# Fitting an antibody to a Streptomyces DUF6415 protein

A lone aspartate, set in a glycine-rich loop, is the most distinctive residue of this site. The loop links two helices of the target, a DUF6415 family natural product biosynthesis protein from Streptomyces albidoflavus, and the binder is an antibody Fv. All structures here, and all verdicts on whether an edit helps, harms or preserves binding, come from computation rather than measurement.

Target: MPTTETIEDLIEEGLRQGPVPSYVRVGQLNQAIRTEVARAIPLVTARAEHLPDTQRAEISAAIAAAERTLAGGLGDGLVSAVAHVQLLARHARTLRSYEPDAT

Starting Fv: VH: QVQLVQSGAEVKKPGASVKVSCRASGYTLSDDAISWVRQAPGQGLEWMGWIIYLTGGTDYSQKLQGRVTMTTDTSTNTVYMELRTLQSDDTAVYYCARETHRFGRDHYYYKMHVWGQGTTVTVSS VL: DVVMTQSPLSLPVTLGQPASISCRSSQSLLHDDDNAFLNWFQQGPGQSPRRLIYKMSNRASGVPDRFSGSGSGTDFTLKISRVEAEDVGVYYCMQDLEDPLTFGGGTKVEIK

Modelled complex:
């Protein structure tokens, strides 16, 4: 459990172009952000069922892309691990943008 | 059949810039990263940086920070590397290389290793 | 930066005989699961490099089984069990655990 970091902070770290994290830190981001993507998918799916066809199609494409990335992992070196986490962070941001503000 | 095809040789003067292209053929770049590596004449390999194709995320070697920019063009399946403020010690062959560590899909993609043919850049007065 | 030191710099070999190349890192490349983030590349004369080994001992696709990698956290070896003519070229080790990624200085393999 992150002690002082919010999931929003972790997603932002995953997206950033700043200094490349250590492999260990990339692993921590991977675990946290994968959990968030997995949490968001069923909520966004349920929400989409009540939206117009064009919005539902957009959301379905975003979910499919996120699920494809979740099927993967960190790989065999620093470069592949950073690429994976950055893509996960983008999915998390996208899916969270489809969630209701305050329910 | 899977290839990375790079742009042709360049001759430049000190202070100029060069932009090298790297186009994938035989497959579509996706959530891959492309590394750039250079080799001065008679010397070993030097890592320059990498770019994540879909996101545009980059990491550059500290030595080159501020002089190098990598970009993508998803409409042409292409990655670019630009090196500015060229000096004579930037004379080298420049390679792009596909990172082979992709997951969650057909495992054999993670064993494919693809390097471009190299682009010779000569910097001379 | 992680310094990668290769030896020998030049390795004359005899066809059909074994060959061995060493690489040493200035810090451990081990991760928690007995993997080392150490790669081997081969560059034939006038050619682009190609990856032979990743994670210390795993052969990349299409690499013959006469190539094998082994090592510890800082000392690594590439072996060719029976050298063939196509094995000439320069061999490089490379670490991909720490930013920046770094290569060894190379070992030139040539037939006697």
């Amino acid at each position: 459990m992150p002690t002082t970091e919010t999931i929003e902070d972790l997603i932002e770290e995953g997206l950033r172009q700043g200094p490349v994290p250590s492999y260990v830190r990339v692993g921590q981001l991977n675990q946290a952000i994968r959990t968030e993507v997995a949490r968001a998918i069923p909520l966004v799916t349920a929400r989409a069922e009540h939206l117009p066809d064009t919005q539902r199609a957009e959301i379905s494409a975003a979910i499919a892309a996120a699920e494809r990335t979740l099927a993967g992992g960190l790989g065999d070196g620093l470069v592949s691990a950073v690429a994976h986490v950055q893509l996960l962070a983008r999915h998390a941001r996208t899916l969270r943008s489809y969630e209701p503000d305050a329910t | 059949q899977v290839q990375l095809v790079q742009s042709g040789a360049e001759v430049k003067k000190p202070g100029a810039s060069v932009k090298v292209s790297c186009r994938a053929s035989g497959y579509t770049l996706s959530d891959d990263a492309i590394s750039w590596v250079r080799q001065a004449p008679g010397q070993g390999l030097e890592w320059m940086g990498w770019i994540i194709y879909l996101t545009g995320g980059t990491d550059y070697s500290q030595k080159l920070q501020g002089r190098v920019t990598m970009t993508t063009d998803t409409s042409t399946n292409t990655v670019y590397m630009e090196l500015r403020t060229l000096q004579s010690d930037d004379t080298a062959v420049y390679y792009c290389a596909r990172e082979t560590h992709r997951f969650g899909r057909d495992h054999y993609y993670y064993k494919m290793h693809v390097w471009g043919q190299g682009t010779t850049v000569t910097v001379s007065s | 930066d992680v310094v990668m030191t290769q030896s020998p710099l030049s390795l004359p070999v005899t066809l059909g005989q074994p060959a061995s190349i060493s690489c040493r890192s200035s810090q451990s490349l081990l991760h928690d699961d007995d993997n080392a983030f150490l790669n081997w590349f081969q560059q034939g004369p006038g050619q682009s490099p190609r990856r032979l080994i990743y994670k210390m001992s795993n052969r990349a696709s299409g690499v013959p089984d006469r190539f094998s990698g082994s090592g510890s956290g800082t000392d690594f070896t590439l072996k060719i069990s029976r050298v063939e003519a196509e094995d000439v070229g320069v061999y490089y080790c490379m670490q991909d655990l720490e930013d920046p990624l770094t290569f060894g200085g190379g070992t030139k393999v040539e037939i006697k």

Numbering is sequential along each chain. Binder residues carry VH or VL, while unprefixed residues, such as that aspartate, Asp76, belong to the target. The starting Fv is the first lead.

## 1. VH E99H and VL H31Y

VH Glu99, in CDR-H3, rests against Val79, and VL His31, in CDR-L1, against Tyr23. The mutant scores far below the current lead. It has no reliable pose, so neither ring can be blamed individually.

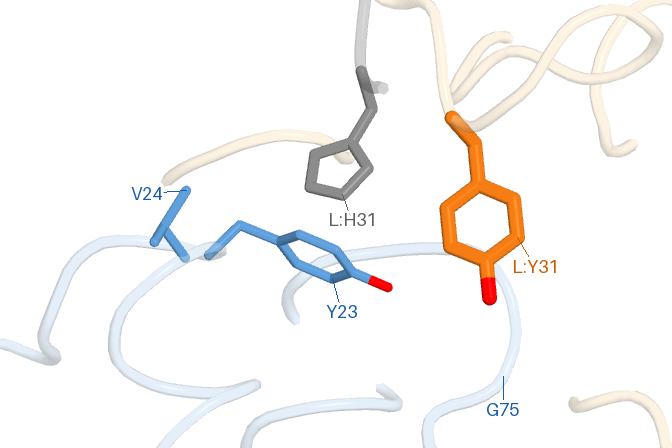
VL H31Y near Tyr23 and Val24, with the old side chain gray, the new one orange and target residues blue. Dashes in these pictures mark polar contacts in a single prediction; the text goes by what most predictions agree on, which may be fewer bonds.

## 2. VL D99Q and L101F

In CDR-L3, VL Asp99 contacts Val20 and VL Leu101 grazes Val79. Replacing both is predicted to be severely damaging. The model cannot place the antibody with confidence; crowding by the phenyl ring is one possible cause.

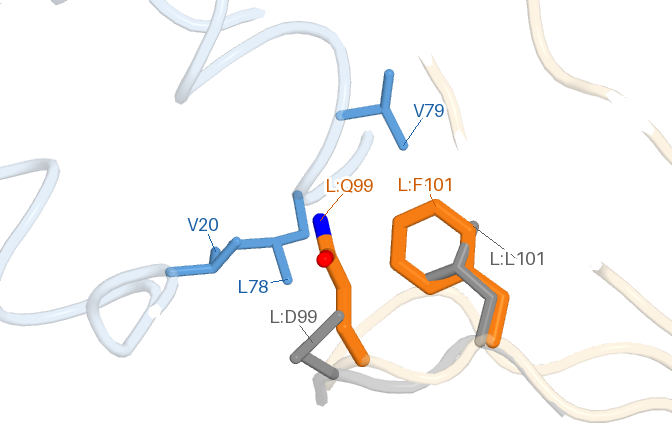
VL L101F and D99Q overlaid on the earlier pose, near Val20 and Val79.

## 3. VH F103L with VL D96L, L97Q and D99Y

VH Phe103 brushes Gly72. VL Asp96 makes a backbone-to-backbone hydrogen bond with Leu78, VL Leu97 lies against Tyr23, and VL Asp99 against Val20. This mutant is much less likely to bind, by the model. No dependable pose emerges, perhaps because three CDR-L3 contacts change at once.

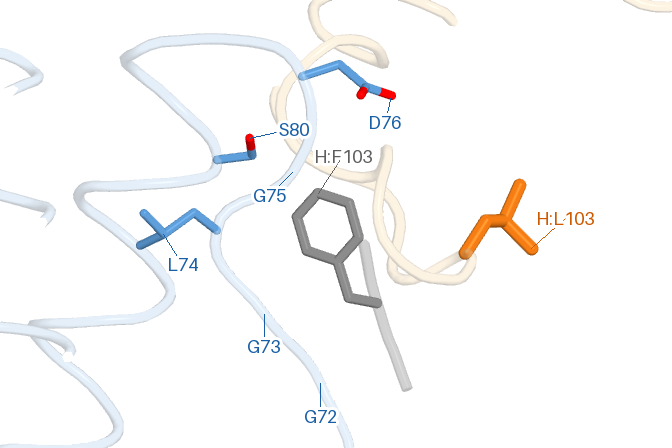
VH F103L overlaid on the earlier pose, beside Gly72 to Asp76.

## 4. VH H101A and VL D96N

VH His101 only skims Ser80, while VL Asp96 holds the Leu78 backbone. The pair is computed to be favorable and becomes the current lead.

VL Asn96 keeps that bond, adds one to the Asp76 backbone and settles against Gly77. VH Ala101 lightly touches Gly73 through Gly75. An amide can donate a hydrogen bond where a carboxylate cannot, and it removes a negative charge near Asp76. That plausibly helps, though the alanine may contribute too.

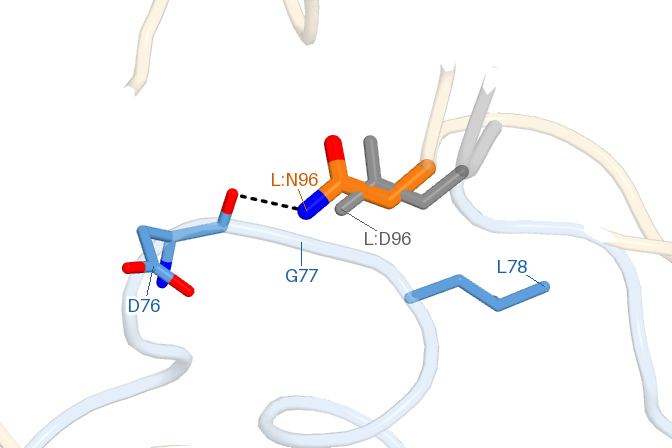
VL D96N beside Asp76, Gly77 and Leu78.

## 5. VH G57S and R105Y

VH Gly57, in CDR-H2, lies at the fringe of Gln17 and Gln86, and VH Arg105 just reaches Ala71. These edits are predicted to stabilize the complex, and both carry forward.

VH Ser57 hydrogen-bonds to Gln86, and VH Tyr105 lies against Ala71, whose methyl group suits a flat ring. These gains apparently outweigh a lost backbone bond from VH Leu54 to Arg90.

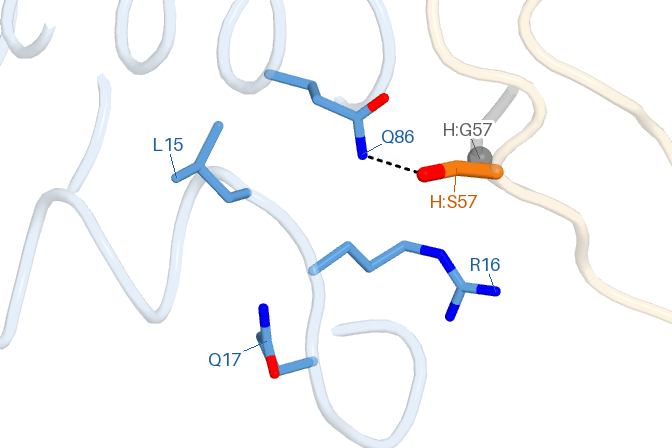
VH G57S near Gln17 and Gln86.

## 6. VH L54F and Y108W with VL F37Y and L97E

VH Leu54 leans on Arg90 and VH Tyr108 grazes Arg68. VL Phe37 covers Tyr23, Asp76 and Gly77, with VL Leu97 also against Tyr23. The combination scores below the current lead.

VH Phe54 keeps the Arg90 contact, and VL Tyr37 adds a hydrogen bond to Tyr23. However, VH Trp108 finds no lasting partner, VL Glu97 only brushes Tyr23 and Leu78, and VL Lys55 releases the Gly75 backbone. Putting a charge in place of nonpolar packing may be part of the cost.

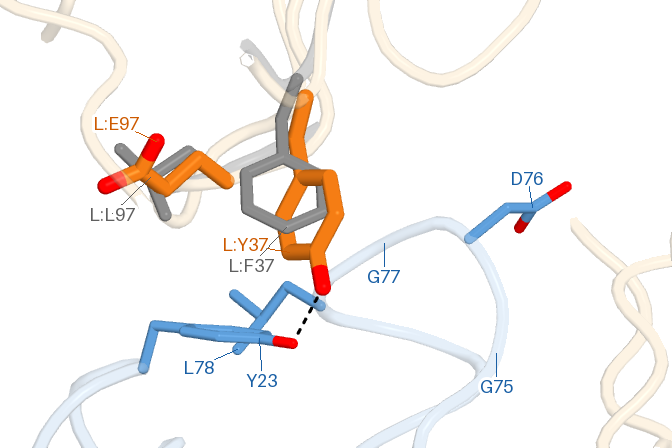
VL F37Y and L97E around Tyr23 and Gly75 to Leu78.

## 7. VH I52Y with VL Y54H, L97Y and L101I

VH Ile52 sits on Ala83 and Gln86. Framework residue VL Tyr54 contacts Asp76, VL Leu97 contacts Tyr23, and VL Leu101 contacts Val79. The set is computed to be highly unfavorable. Its pose is too uncertain to interpret, although tyrosines may overfill spaces that suit aliphatic residues.

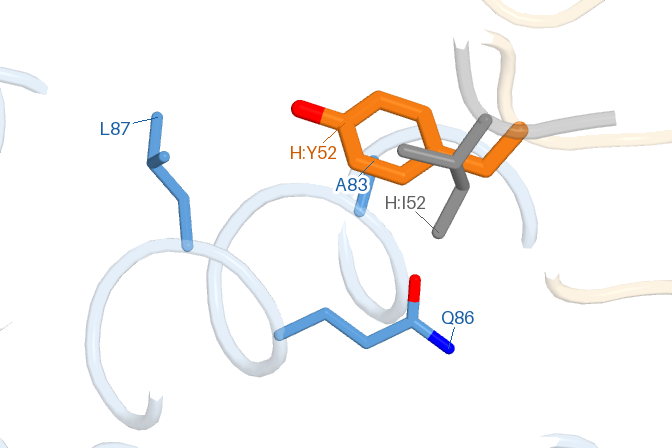
VH I52Y near Ala83, Gln86 and Leu87.

## 8. VH T58S, T100P and F103P with VL H31Y

VH Thr58 has no persistent contact, VH Thr100 skims Ser80, and VH Phe103 skims Gly75 and Asp76. VL His31 lies against Tyr23. The mutant is more likely to bind, by the model, and takes over as lead.

VH Pro103 nestles against Gly73 and Gly75, while VH Ser58 and Pro100 do much as their predecessors did. VL Tyr31 stays on Tyr23, and VL Lys55 trades its Gly75 bond for an Asp76 salt bridge. The prolines may steady CDR-H3 against the glycine loop. VL H31Y, also present in mutant 1, is evidently acceptable in this setting.

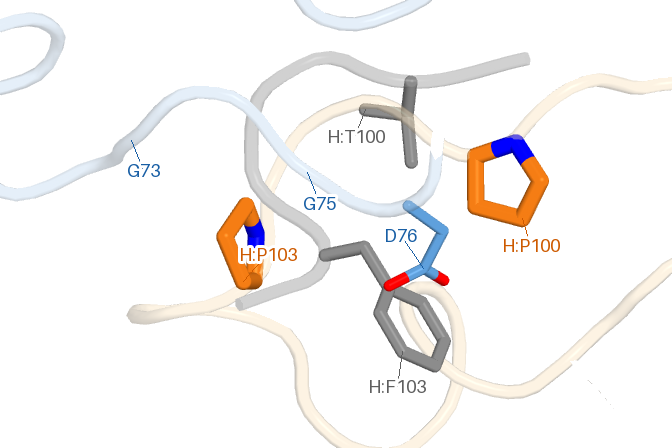
VH F103P and T100P near Gly73, Gly75 and Asp76.

## 9. VH A33G and VL N96Y

VH Ala33, in CDR-H1, makes marginal contact with Val79, and VL Asn96 grips Asp76 through Leu78. The edits are predicted to destabilize the complex greatly, leaving no trustworthy pose. Tyrosine may be too bulky so near the target's backbone, though the flexible glycine could also matter.

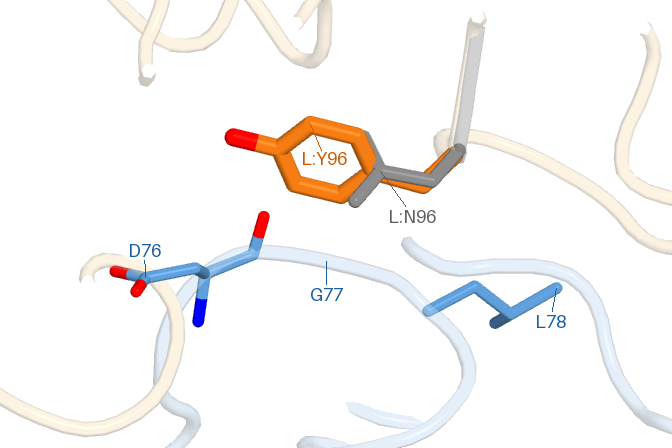
VL N96Y overlaid on the earlier pose, beside Asp76 to Leu78.

## 10. VH P103Q and VL F37L

VH Pro103 rests on Gly73 and Gly75, and VL Phe37 on Tyr23, Asp76 and Gly77. The pair is predicted to be tolerated, scoring about level with the current lead, which is retained.

VH Gln103 merely brushes Ala71 and Gly72, and VL Leu37 keeps Tyr23 and Gly77. VL Lys55 switches from the salt bridge back to Gly75. Neither the proline nor the phenyl ring appears essential.

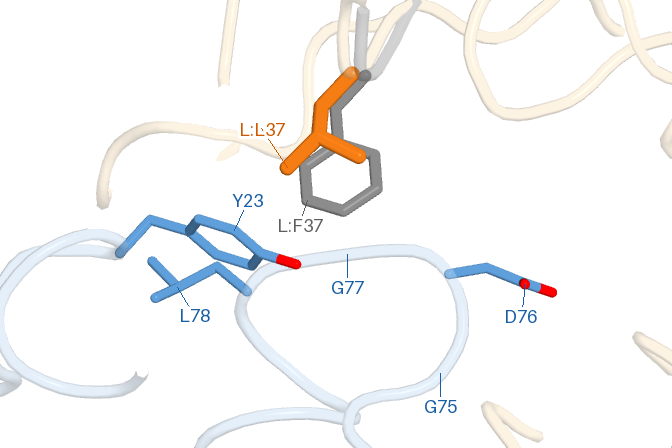
VL F37L beside Tyr23, Asp76 and Gly77.

## 11. VH L54S and VL K55G

VH Leu54 now contacts Leu87, while VL Lys55, in CDR-L2, lies against Asp76 and pairs with its charge. Shortening both is computed to be unfavorable.

VL Gly55 has no stable contact, VH Ser54 scarcely reaches Leu87, and VH Thr55 loses its packing against Gln86. The cost could come from either patch, since both lose coverage.

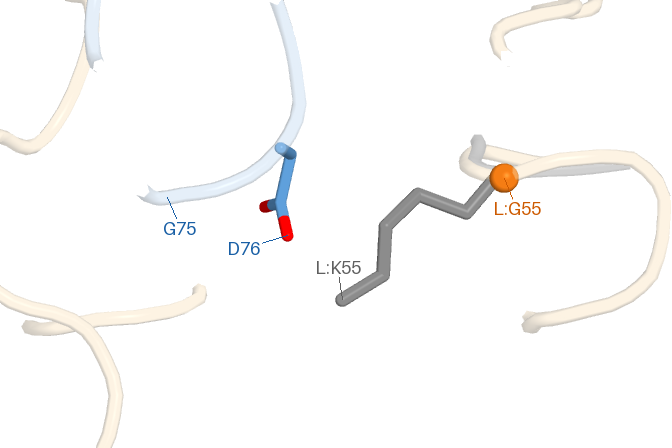
VL K55G near Gly75 and Asp76.

## 12. VH A33L, G56Q and E99Y with VL F37Y

VH Ala33 grazes Val79, VH Gly56 grazes Gln17, and VH Glu99 rests on Val79. VL Phe37 spans Tyr23, Asp76 and Gly77. This mutant scores well below the current lead.

VH Leu33 reaches Val79, VL Tyr31 gains Val24, and VL Tyr37 again bonds to Tyr23. Yet VH Gln56 and Tyr99 hold nothing steadily, VH Trp50 leaves Val20, and the VL Lys55 salt bridge disappears. Extra bulk around Val79 may shift the whole fit.

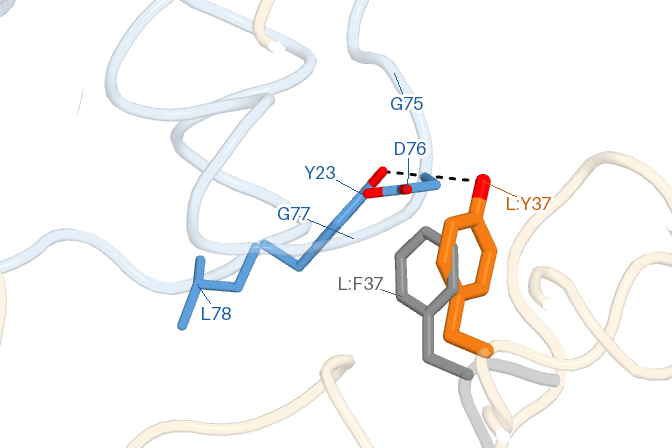
VL F37Y beside Tyr23 and Gly75 to Leu78.

## 13. VH E99N and K111H with VL D99E and L101T

VH Glu99 and VL Leu101 both contact Val79, VL Asp99 contacts Val20, and VH Lys111 has no regular partner. The edits are predicted to be advantageous, and all enter the current lead.

VH Asn99 keeps Val79 and VL Glu99 keeps Val20, while VH His111 and VL Thr101 make no sustained contact. Elsewhere, VH Asp31 gains a salt bridge to Arg90, VH Pro100 a backbone bond to Ser80, and VH Ala101 packing on Ala83, although VL Lys55 loses its salt bridge. Smaller, neutral neighbors for Val79 may let VH seat more closely on the helix.

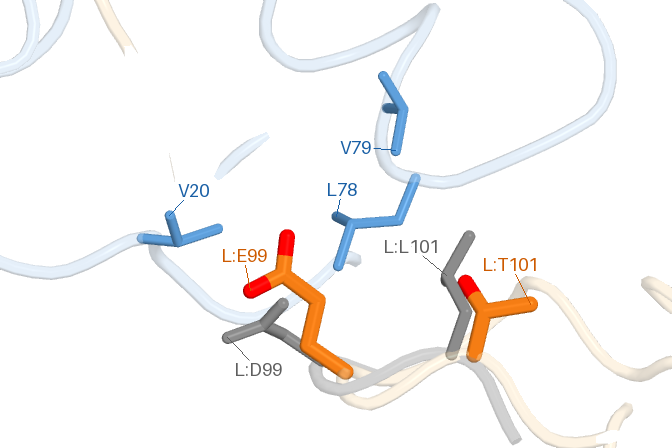
VL D99E and L101T near Val20, Leu78 and Val79.

## 14. VH A101T and VL Y31H

VH Ala101 touches Ala83 and bonds through its backbone to His84, while VL Tyr31 lies on Tyr23. The mutant is less likely to bind, by the model.

VH Thr101 instead contacts Ser80 and His84 and bonds to the Gly73 backbone. VL His31 slips off Tyr23. The Arg90 salt bridge and the Ser80 backbone bond vanish, so the branched threonine may displace CDR-H3, though the histidine could share the blame.

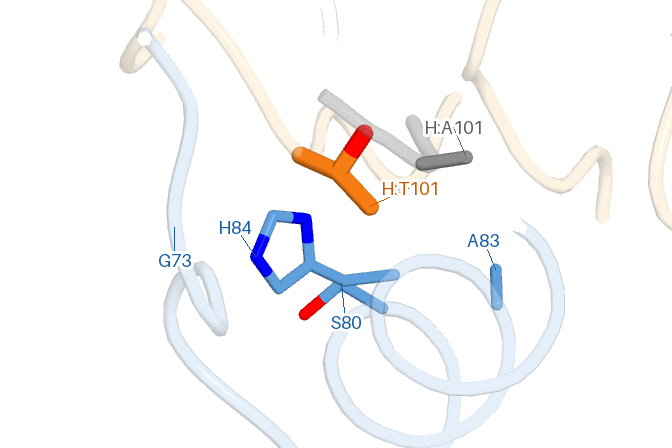
VH A101T among Gly73, Ser80, Ala83 and His84.

## 15. VH P100V, P103F and Y105S with VL N96D

VH Pro100 bonds to Ser80, VH Pro103 bonds to Gly73 and touches Gly75, and VH Tyr105 covers Arg68 and Ala71. VL Asn96 holds Asp76 through Leu78. Together the edits are predicted to be very damaging.

VH Val100 preserves the Ser80 bond, but VH Phe103 only rests on Gly73 and VH Ser105 loses both partners. VL Asp96 gives up the Asp76 bond, consistent with a need for a donor there. VH also loses its grip on Ala83 and His84 and its Arg90 salt bridge, so the cost is probably spread.

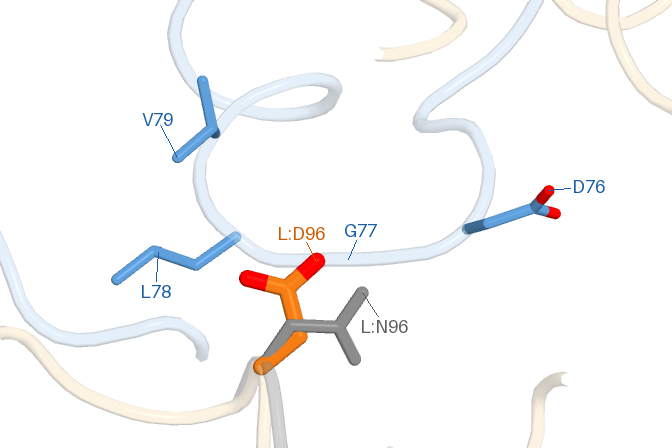
VL N96D beside Asp76 to Val79.

## 16. VH S58Q, N99H, R102G and G104Y

VH Ser58 bonds through its backbone to Arg16, and VH Asn99 contacts Val79. VH Arg102 lies across Thr69 and Leu87, while VH Gly104 skims Ala71 and Gly72. The mutant scores below the current lead.

VH Tyr104 gains packing on Ala71, but VH Gln58 only grazes Gln17, VH His99 leaves Val79, and VH Gly102 surrenders both arginine contacts. The Ser80 and His84 bonds and the Arg90 salt bridge also go, suggesting that CDR-H3 has been unseated.

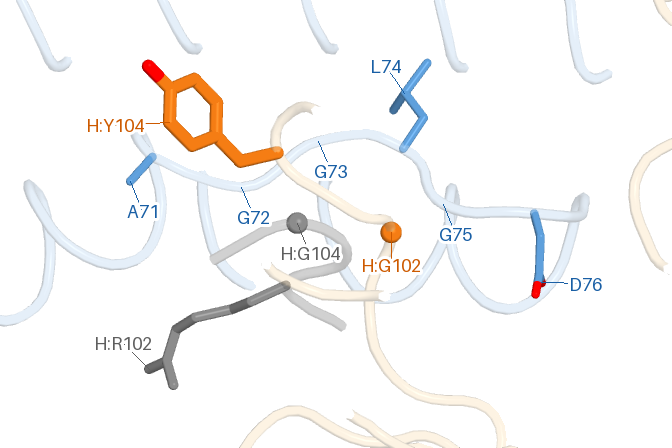
VH R102G and G104Y near Ala71 to Asp76, with the old binder overlaid on the new pose.

## 17. VH D59L, P100H and P103Y with VL E99Y

VH Asp59 and VL Glu99 both touch Val20. VH Pro100 bonds to Ser80, and VH Pro103 fits against Gly73 and Gly75. These edits are predicted to destabilize the complex markedly.

VH Leu59 and VL Tyr99 still reach Val20, but VH His100 turns to Asp76 and VH Tyr103 only brushes Gly72 and Gly73. New packing on Val82 and Leu87 comes with the loss of the Ala83 and His84 contacts and the Arg90 salt bridge. Larger rings may disrupt the close fit of CDR-H3.

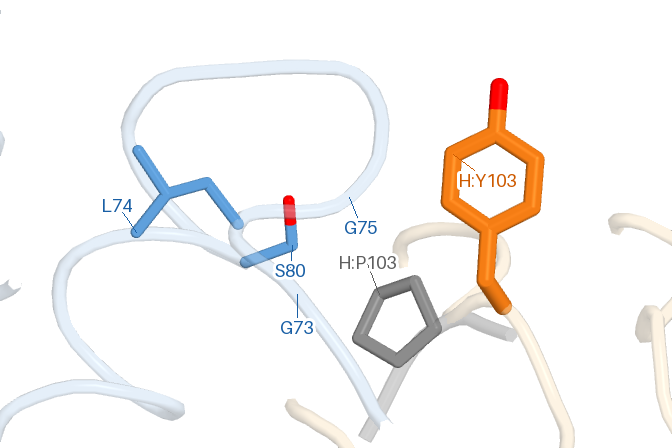
VH P103Y near Gly73, Gly75 and Ser80.

## What this target wants

The best design is mutant 13, which also carries the edits of mutants 4, 5 and 8. It scores far above the starting Fv and has a confidently predicted interface.

Final Fv: VH: QVQLVQSGAEVKKPGASVKVSCRASGYTLSDDAISWVRQAPGQGLEWMGWIIYLTGSSDYSQKLQGRVTMTTDTSTNTVYMELRTLQSDDTAVYYCARNPARPGYDHYYYHMHVWGQGTTVTVSS VL: DVVMTQSPLSLPVTLGQPASISCRSSQSLLYDDDNAFLNWFQQGPGQSPRRLIYKMSNRASGVPDRFSGSGSGTDFTLKISRVEAEDVGVYYCMQNLEEPTTFGGGTKVEIK

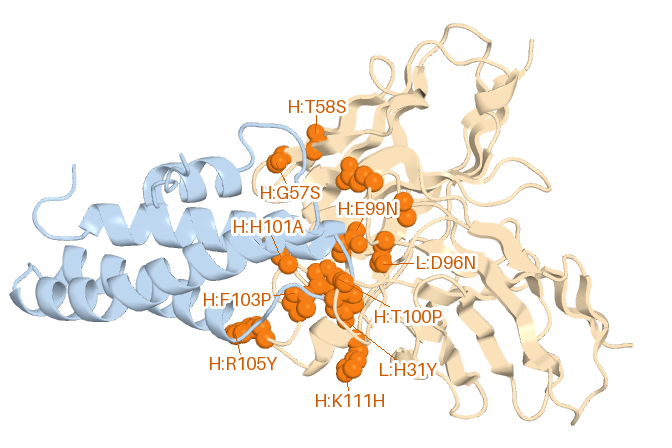
The final complex, with the target pale blue, the binder pale orange and side chains that differ from the start as orange spheres.

Because edits came in groups, individual preferences remain inferences. At the Asp76 loop, the predictions favor hydrogen-bond donors and positive charge: VL Asn96 and Lys55 bind its backbone, while VH His113 and VL Arg51 engage the aspartate. Tyr23 suits aromatic or aliphatic packing from VL Tyr31, Phe37 and Leu97, with leucine also tolerated at VL 37.

On the helix bearing Val79, the favored arrangement has VH Trp50 and Ile52 for nonpolar cover, VH Thr55 and Ser57 offering hydroxyls to Gln86, and VH Asp31 opposite Arg90. CDR-H3 fares best with compact VH Asn99, Pro100 and Ala101, proline or glutamine at VH 103, and the larger VH Arg102 and Tyr105 reaching the neighboring helix.

The predictions argue against rings at VH 99, bulk or negative charge at VL 96, and trimming side chains that cover Asp76, Leu87 or Ala71. They favor preserving the close fit of CDR-H3 over adding an isolated contact.